Nanobody side chains at the surface of a bacterial DUF1330 protein

Target, a bacterial DUF1330 domain-containing protein: MPAYIVASGRIDDQDRFNVYMKGVADTMEPFGGKPLAVEDSAEVLEGHPPYPRVVVVEFPTMDDAKNWYHSNDYQAVLGHRLASSEHVLYVMNGFGPSE

Starting nanobody (VHH): QVQLQESGGGLVQAGGSLRLSCAASGSISSNYRGGWYRQAPGKQRELVAVIGLKGAAYADSVKGRFTISRDNAKNTVYLQMDSLRPEDTAVYYCNAVDLSGRYRSYWGQGTQVTVSS

Here is the predicted structure of the unmutated complex.
Amino acid sequence: MPAYIVASGRIDDQDRFNVYMKGVADTMEPFGGKPLAVEDSAEVLEGHPPYPRVVVVEFPTMDDAKNWYHSNDYQAVLGHRLASSEHVLYVMNGFGPSE
Amino acid sequence: QVQLQESGGGLVQAGGSLRLSCAASGSISSNYRGGWYRQAPGKQRELVAVIGLKGAAYADSVKGRFTISRDNAKNTVYLQMDSLRPEDTAVYYCNAVDLSGRYRSYWGQGTQVTVSS
């Protein structure tokens, strides 16, 4: 059953955030992570979201998503994101065959 | 139908080495994430290592001692285990997730690794 990382945020320091972005895709790949959407300024259809950036990443399983987040390689680049932006992240189960 | 067959487990003295193999039989695309998990008695199954098409990642407890690799021509994933310790004793399970389509997941039956002091 696939799992999704859904993130929303604001980039405050683009240069340092770019350091994070250069490294993050390689951290996802061993776990089968697949960015589905990355929008720095998502079009608002309704409401007043607190942050303009929205990201969706798909993982093959919930274990893959969680193992990725806690992996050494991801944690090594995470400091660049935390120092350069404000994000909220969710992990959630997707629909699909469970067996 | 895909079946995973582990081999290479056994009994080894602490400090020794083993190499586990996981051969996929049947129709699996070359686009898969390979992996090894392990489960010791009374503990939850835990990640050891994963490998995609480009890179690999390891649990902290095995980093620097274990190496995961793959041979795409043979649809086989390997785990080289060096500097083995008694706490590495577990049943080791091969796992593959087909990244084409619906993420079908396959598991081996497991192979016992026992490390004696």
């Amino acid at each position: 059953m696939p799992a999704y990382i859904v993130a929303s945020g604001r980039i405050d320091d683009q240069d340092r955030f770019n350091v994070y972005m250069k490294g993050v895709a390689d951290t996802m790949e061993p776990f089968g992570g697949k960015p589905l959407a990355v929008e720095d300024s998502a079009e608002v259809l309704e409401g007043h979201p607190p942050y303009p950036r929205v990201v969706v990443v798909e993982f093959p399983t919930m274990d893959d998503a969680k193992n990725w987040y806690h992996s050494n390689d991801y944690q090594a680049v995470l400091g660049h994101r935390l120092a350069s932006s404000e994000h909220v992240l969710y992990v959630m189960n997707g629909f699909g065959p469970s067996e | 139908q895909v079946q995973l067959q582990e081999s290479g487990g056994g009994l080894v003295q602490a400090g020794g080495s083993l190499r586990l193999s996981c051969a996929a039989s049947g129709s699996i695309s070359s686009n898969y994430r390979g992996g090894w998990y392990r489960q010791a008695p009374g503990k939850q199954r835990e990640l050891v290592a994963v490998i995609g098409l480009k890179g690999a990642a390891y649990a902290d407890s095995v980093k620097g001692r274990f190496t995961i690799s793959r041979d795409n021509a043979k649809n086989t994933v390997y785990l080289q285990m060096d500097s083995l310790r008694p706490e590495d004793t577990a049943v080791y399970y091969c796992n593959a997730v087909d990244l084409s389509g619906r993420y079908r997941s396959y598991w081996g039956q497991g192979t016992q690794v026992t490390v004696s002091s």

The site centred on a helical stretch of the target containing Glu29, Pro30 and Phe31. The nanobody's CDR2 lay against these residues, while its CDR1 reached target Asp64. CDR3 covered target Pro2, Gly32, Pro60 and Pro97 in loops and Glu58 on a strand, and the framework met helical target residues Asn67, Asn72 and Asp73. Numbering is sequential along each chain, not by an antibody scheme, and every replacement was in the binder. All structures and binding effects here were computed, not measured in experiments.

Round 1. Val50Trp put a large aromatic group in CDR2, where the valine packed against target Pro30 and Phe31. Relative to the starting design, it was predicted to be severely damaging. No reliable bound arrangement emerged, probably because the indole ring needed far more room than the valine had filled.

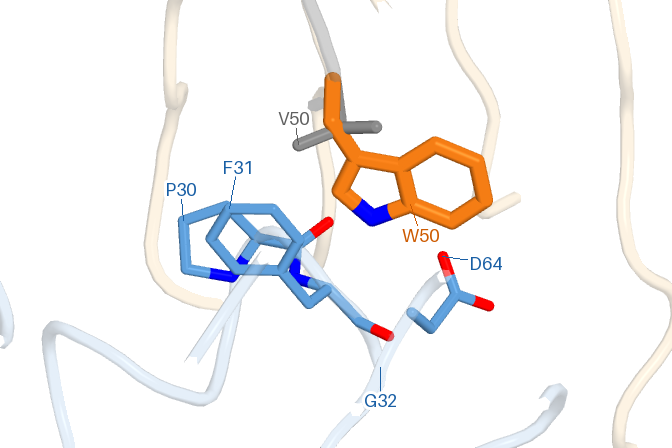
Val50Trp overlaid on the earlier pose near target Pro30, Phe31 and Asp64, with the old side chain gray, the new one orange and target residues blue. The close-ups each come from a single predicted structure, whose polar contacts are dashed; a bond that most other predictions lack is treated as absent in the text.

Round 2. Val50Asp introduced a charge at the same contact with target Pro30 and Phe31. The predicted effect was strongly negative, and the binder could not be placed with confidence. Aspartate is close to valine in size, so the likely problem was burying a carboxylate against nonpolar rings.

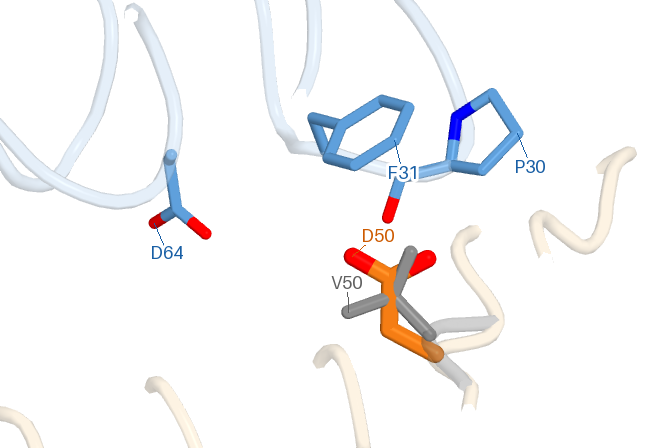
Val50Asp superimposed on the earlier pose, beside target Pro30, Phe31 and Asp64.

Round 3. Gly52Ile added a branched side chain to a CDR2 position that only grazed target Glu29 and Pro30. A large loss was predicted, with no dependable pose. Glycine may have been what let the loop lie so close to the helix, or adopt its shape at all.

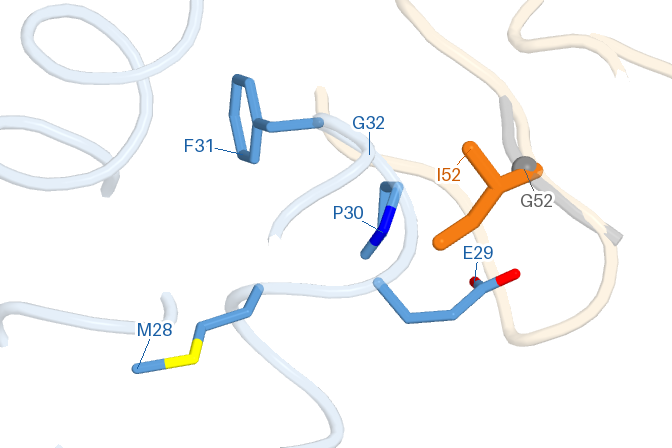
Gly52Ile overlaid on the earlier pose, near target Glu29, Pro30 and Phe31.

Round 4. Gly55Ser changed another CDR2 glycine, whose backbone hydrogen-bonded to target Glu29. It was predicted to strengthen binding and became the current lead. Serine kept the backbone bond and added another hydrogen bond to Glu29, while framework Arg45 gained a salt bridge with target Asp63. A small hydroxyl seemed well suited to meeting the glutamate without crowding it.

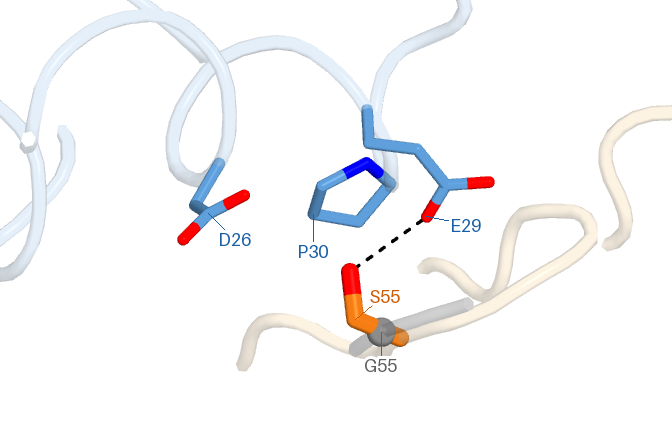
Gly55Ser with target Asp26, Glu29 and Pro30.

Round 5. Val50Gly, Ala56Gly and Leu99Ile were made together. Val50 rested on target Pro30 and Phe31, Ala56 in CDR2 brushed Pro30, and Leu99 in CDR3 lightly touched target Gly32 and Pro60. The combination was expected to reduce affinity sharply, and gave no credible complex. Lost valine packing and a floppier CDR2 were plausible causes, though no single replacement could be blamed.

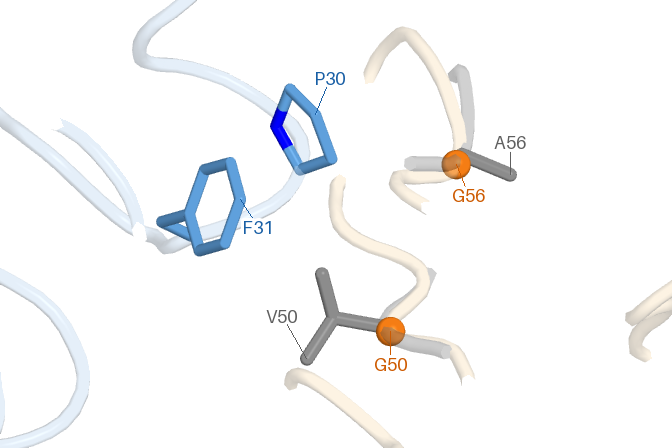
Val50Gly and Ala56Gly laid over the earlier pose, with target Pro30 and Phe31.

Round 6. Val97Ala, Tyr103Gly and Ser105Asp altered CDR3. Val97 packed on target Pro60, Tyr103 lay against target Pro2, Glu58 and Pro60 and hydrogen-bonded to Glu58, and Ser105 had no lasting contact. The set was predicted to be advantageous, so all three were carried forward. Ala97 still met Pro60, Gly103 made no steady contact, and Asp105 packed against target Thr61. Smaller side chains may have let the loop settle differently, but the individual contributions were not separated.

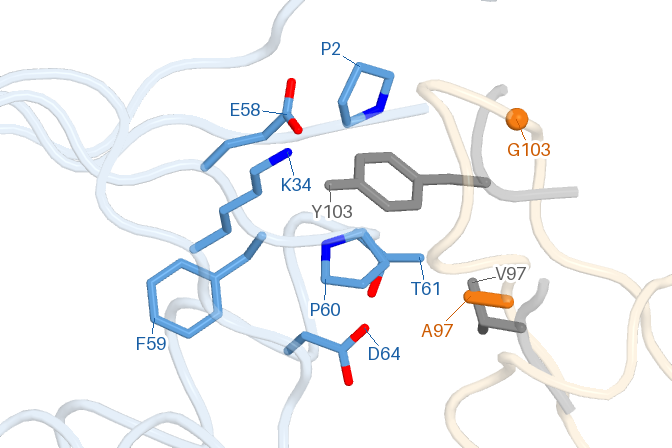
Tyr103Gly and Val97Ala near target Pro2, Glu58, Pro60 and Thr61.

Round 7. Arg33Lys swapped the CDR1 residue that packed on target Phe31 and Asp64 and formed a salt bridge with Asp64. It was predicted to weaken binding. Lysine retained those contacts and also reached target Pro30, so no missing contact explained the loss. Arginine's flat guanidinium group may simply have paired better with the carboxylate.

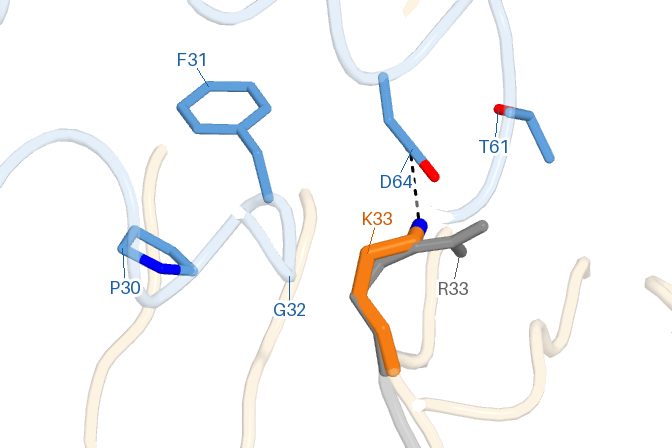
Arg33Lys with target Pro30, Phe31 and Asp64.

Round 8. Leu53Gln, Leu99Tyr and Arg102Thr came as a group. In CDR2, Leu53 bonded to target Glu29 through its backbone; in CDR3, Leu99 packed on target Gly32 and Arg102 skimmed target Pro97. The predicted effect was negative. Gln53 kept the backbone bond, Tyr99 covered both Gly32 and target Pro60, and Thr102 still only brushed Pro97. These contacts did not account for the decline.

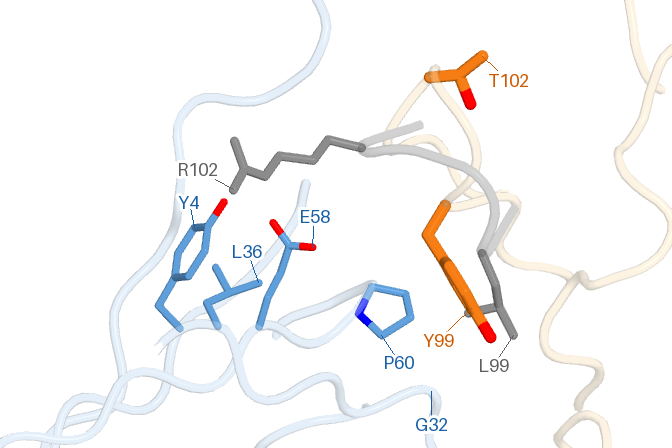
Leu99Tyr and Arg102Thr near target Gly32, Glu58 and Pro60.

Round 9. Ser55Val replaced the serine that held target Glu29 through both backbone and side chain. A large drop in affinity was predicted. Valine kept the backbone bond and packed on target Glu29 and Pro30, but the hydroxyl bond was gone, and binder Lys54 stopped packing on Glu29. The branched, nonpolar group probably fitted poorly beside the carboxylate.

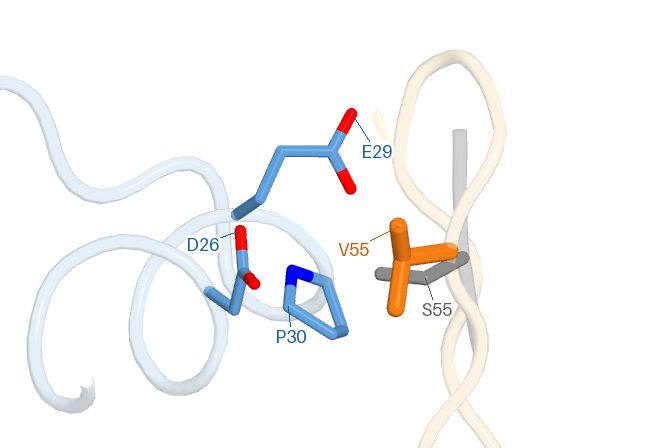
Ser55Val beside target Asp26, Glu29 and Pro30.

Round 10. Leu53Phe placed a ring on a residue whose contact was its backbone hydrogen bond to target Glu29. This was predicted to be highly damaging, and no trustworthy pose was found. Since phenylalanine has the same backbone, the contacts offered no explanation; the rigid ring might have disturbed the shape of CDR2.

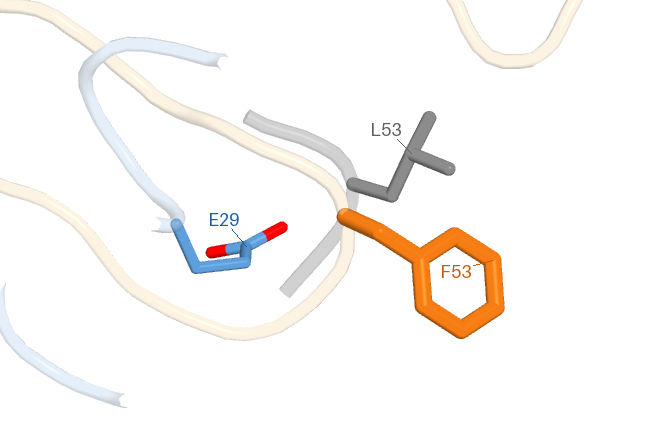
Leu53Phe with target Glu29.

Round 11. Arg33Met substituted a long, neutral side chain for the arginine that lay on target Phe31 and paired with target Asp64. Binding was predicted to weaken greatly, and the complex had no convincing arrangement. Methionine could offer nonpolar packing, but presumably left Asp64 without a charged partner.

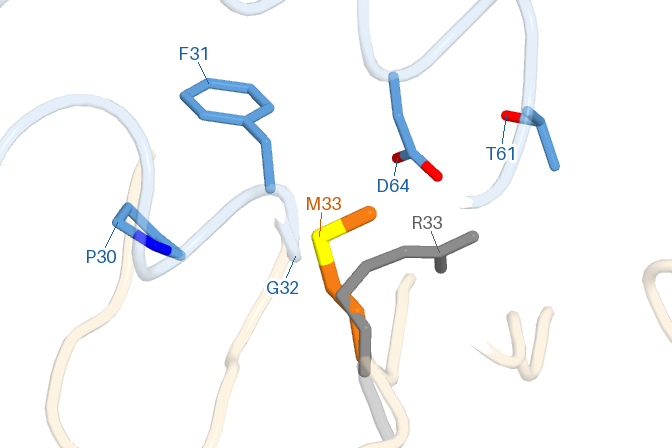
Arg33Met overlaid on the earlier pose, near target Phe31, Thr61 and Asp64.

Round 12. Arg33Tyr put an aromatic ring and a hydroxyl at that same contact with target Phe31 and Asp64. The result was a large predicted loss, again without a reliable pose. Tyrosine can donate a hydrogen bond but cannot form the salt bridge, and its ring may also have been too wide.

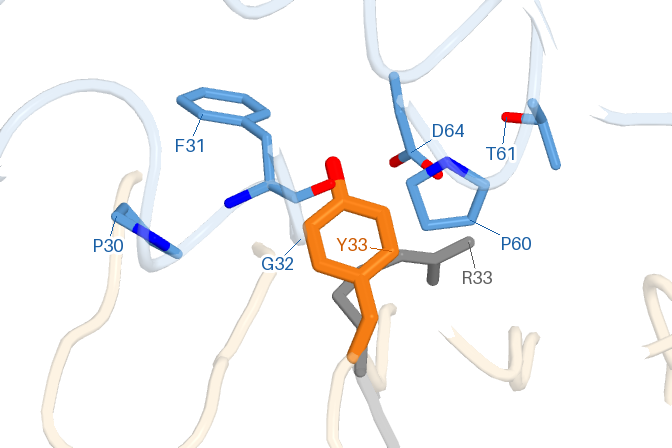
Arg33Tyr superimposed on the earlier pose, with target Phe31, Pro60 and Asp64.

Round 13. Leu53Arg brought a positive charge to a residue whose backbone bonded to target Glu29. It was predicted to be tolerated, with essentially no change, and the current lead stayed. The backbone bond persisted and no salt bridge appeared, suggesting that the flexible side chain pointed away from the glutamate.

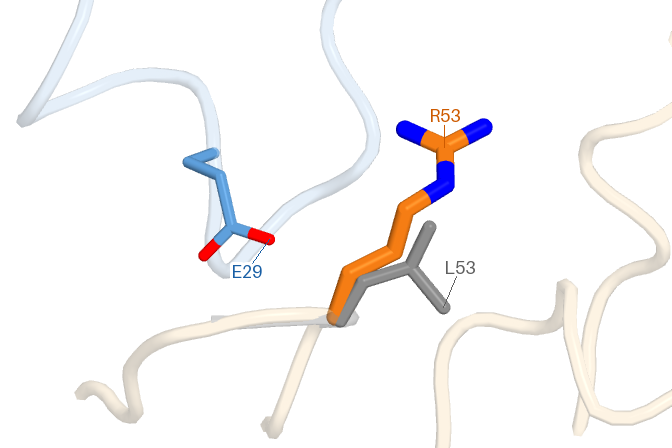
Leu53Arg next to target Glu29.

Round 14. Ser55Tyr moved the hydroxyl that bonded to target Glu29 onto the end of a large ring. It was expected to reduce affinity substantially. Tyrosine packed on target Asp26, Glu29 and Pro30 and kept the backbone bond, but the side-chain bond vanished and binder Arg33 lost its packing on target Asp64. The ring probably held its hydroxyl too far out and shifted the binder.

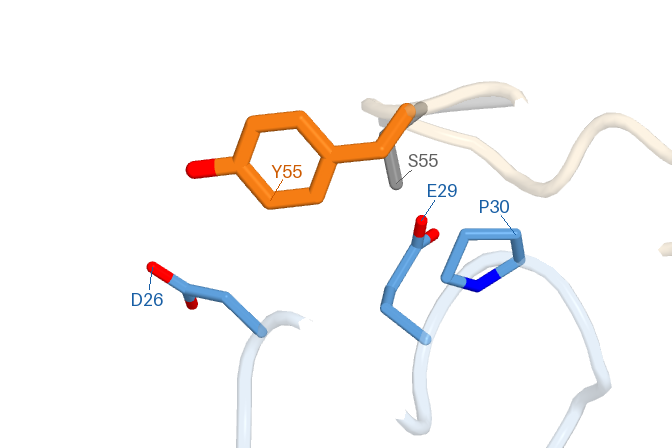
Ser55Tyr with target Asp26, Glu29 and Pro30.

Round 15. Ser55Glu exchanged the serine hydrogen-bonded to target Glu29 for an acidic residue. The predicted effect was very negative, with the binder's position left uncertain. Repulsion from target Glu29 and nearby Asp26 probably compounded the added bulk and the missing hydroxyl.

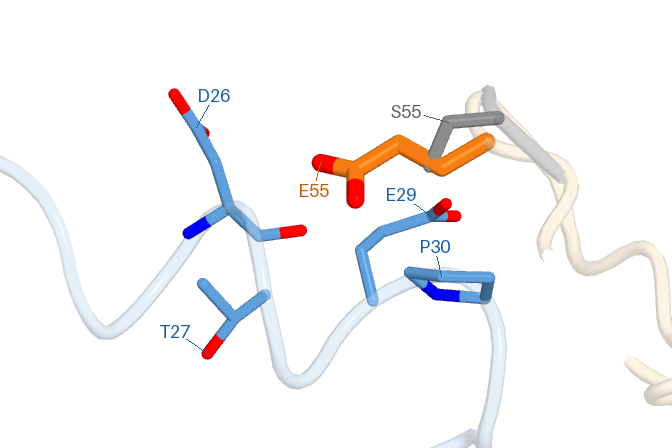
Ser55Glu laid over the earlier pose, near target Asp26, Glu29 and Pro30.

Round 16. Ser100Asp changed a CDR3 residue with no persistent target contact. It was expected to enhance affinity and joined the current lead. Aspartate made no steady contact either, so the interface did not explain the predicted gain. An effect on the loop's own conformation was one possibility.

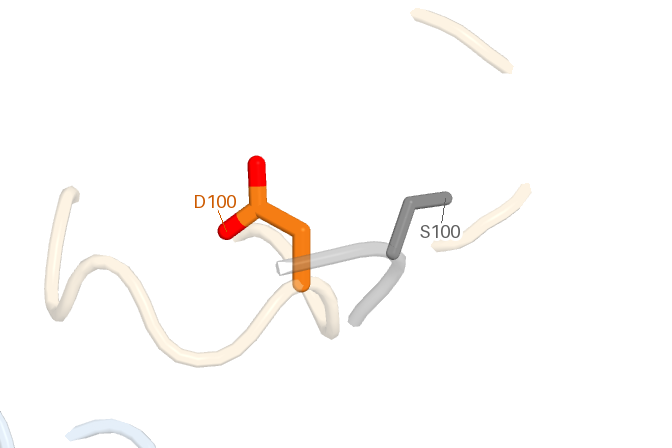
Ser100Asp, with no target residue near enough to be drawn.

Round 17. Gly52Asp, Leu53Tyr and Gly101Glu were combined. Gly52 grazed target Glu29 and Pro30, the Leu53 backbone bonded to Glu29, and Gly101 in CDR3 brushed target Pro2 and Glu58. Together they were predicted to weaken binding severely, and no dependable complex resulted. Both new acids replaced glycines near target glutamates, and the ring at 53 recalled Leu53Phe, so any of the three could have contributed.

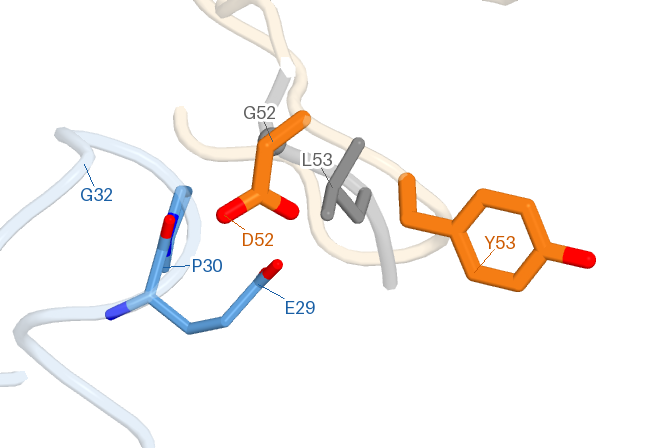
Gly52Asp and Leu53Tyr overlaid on the earlier pose, with target Glu29, Pro30 and Gly32.

Round 18. Leu53Lys placed an amine on the residue whose backbone met target Glu29. The predicted effect was neutral, and it was not kept. The backbone bond remained, and binder Arg104 gained a hydrogen bond to the backbone of target Ser98. Like leucine and arginine, lysine seemed flexible enough to be accommodated without adding a contact of its own.

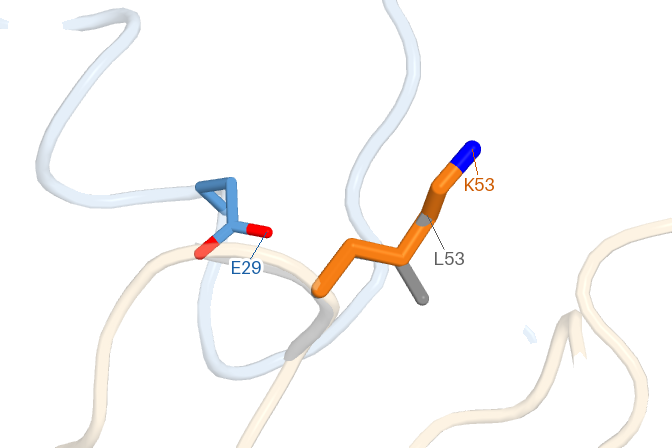
Leu53Lys beside target Glu29.

Round 19. Ala97Ser added a hydroxyl to the CDR3 alanine packed on target Pro60. This was predicted to be damaging, and alanine stayed. Serine still packed on Pro60 but made no hydrogen bond to the target, so its polar group probably lost contact with water for nothing in return.

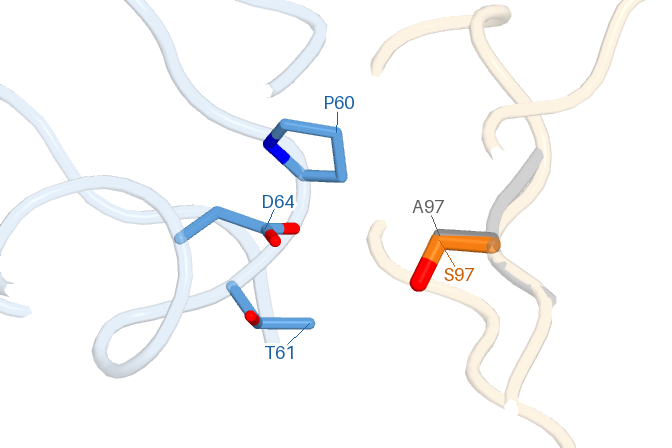
Ala97Ser with target Pro60, Thr61 and Asp64.

The best design overall came from round 16 and carried Gly55Ser, Val97Ala, Ser100Asp, Tyr103Gly and Ser105Asp. It was predicted to bind far better than the start, with a confidently modelled interface.

Final nanobody: QVQLQESGGGLVQAGGSLRLSCAASGSISSNYRGGWYRQAPGKQRELVAVIGLKSAAYADSVKGRFTISRDNAKNTVYLQMDSLRPEDTAVYYCNAADLDGRGRDYWGQGTQVTVSS

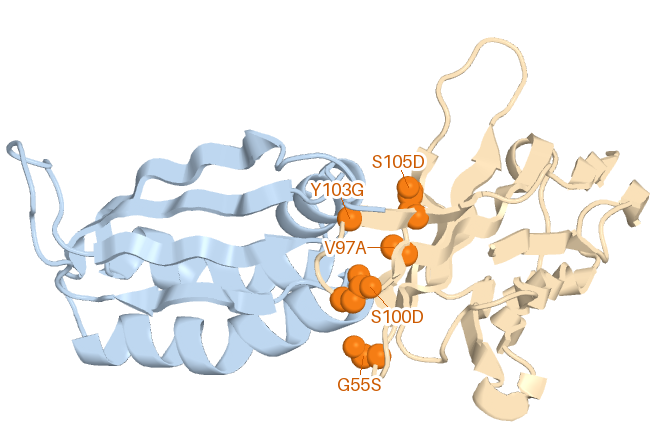
The whole final complex, with the target pale blue, the binder pale orange and side chains that differ from the start as orange spheres.

For this target, the predictions favored a close fit around its Glu29, Pro30 and Phe31. Binder Val50 and Ala57 supplied compact nonpolar packing on the two rings, and the binder backbone at 53 to 55 hydrogen-bonded to Glu29. Position 55 did best with serine's small hydroxyl and 52 with glycine, while 53 accepted leucine, arginine or lysine. At 33, arginine was preferred for the salt bridge to target Asp64, with lysine a poorer substitute.

In CDR3, the favored design had small, nonpolar Ala97 on target Pro60, Leu99 on target Gly32, Arg104 on target Pro97 and Asp105 on target Thr61. Gly103 formed a backbone-to-backbone hydrogen bond with target Met1, and Asp100 was favored despite lacking a steady contact. In the framework, Tyr37 and Leu47 met target Asn67 and Asp60 bonded to target Asn72, though these were never varied.

The predictions argued against bulk at binder positions 50, 52 and 55, acids at 50 and 55, phenylalanine at 53, neutral residues at 33 and a hydroxyl at 97. Touching more of this target was not in itself a route to stronger predicted binding.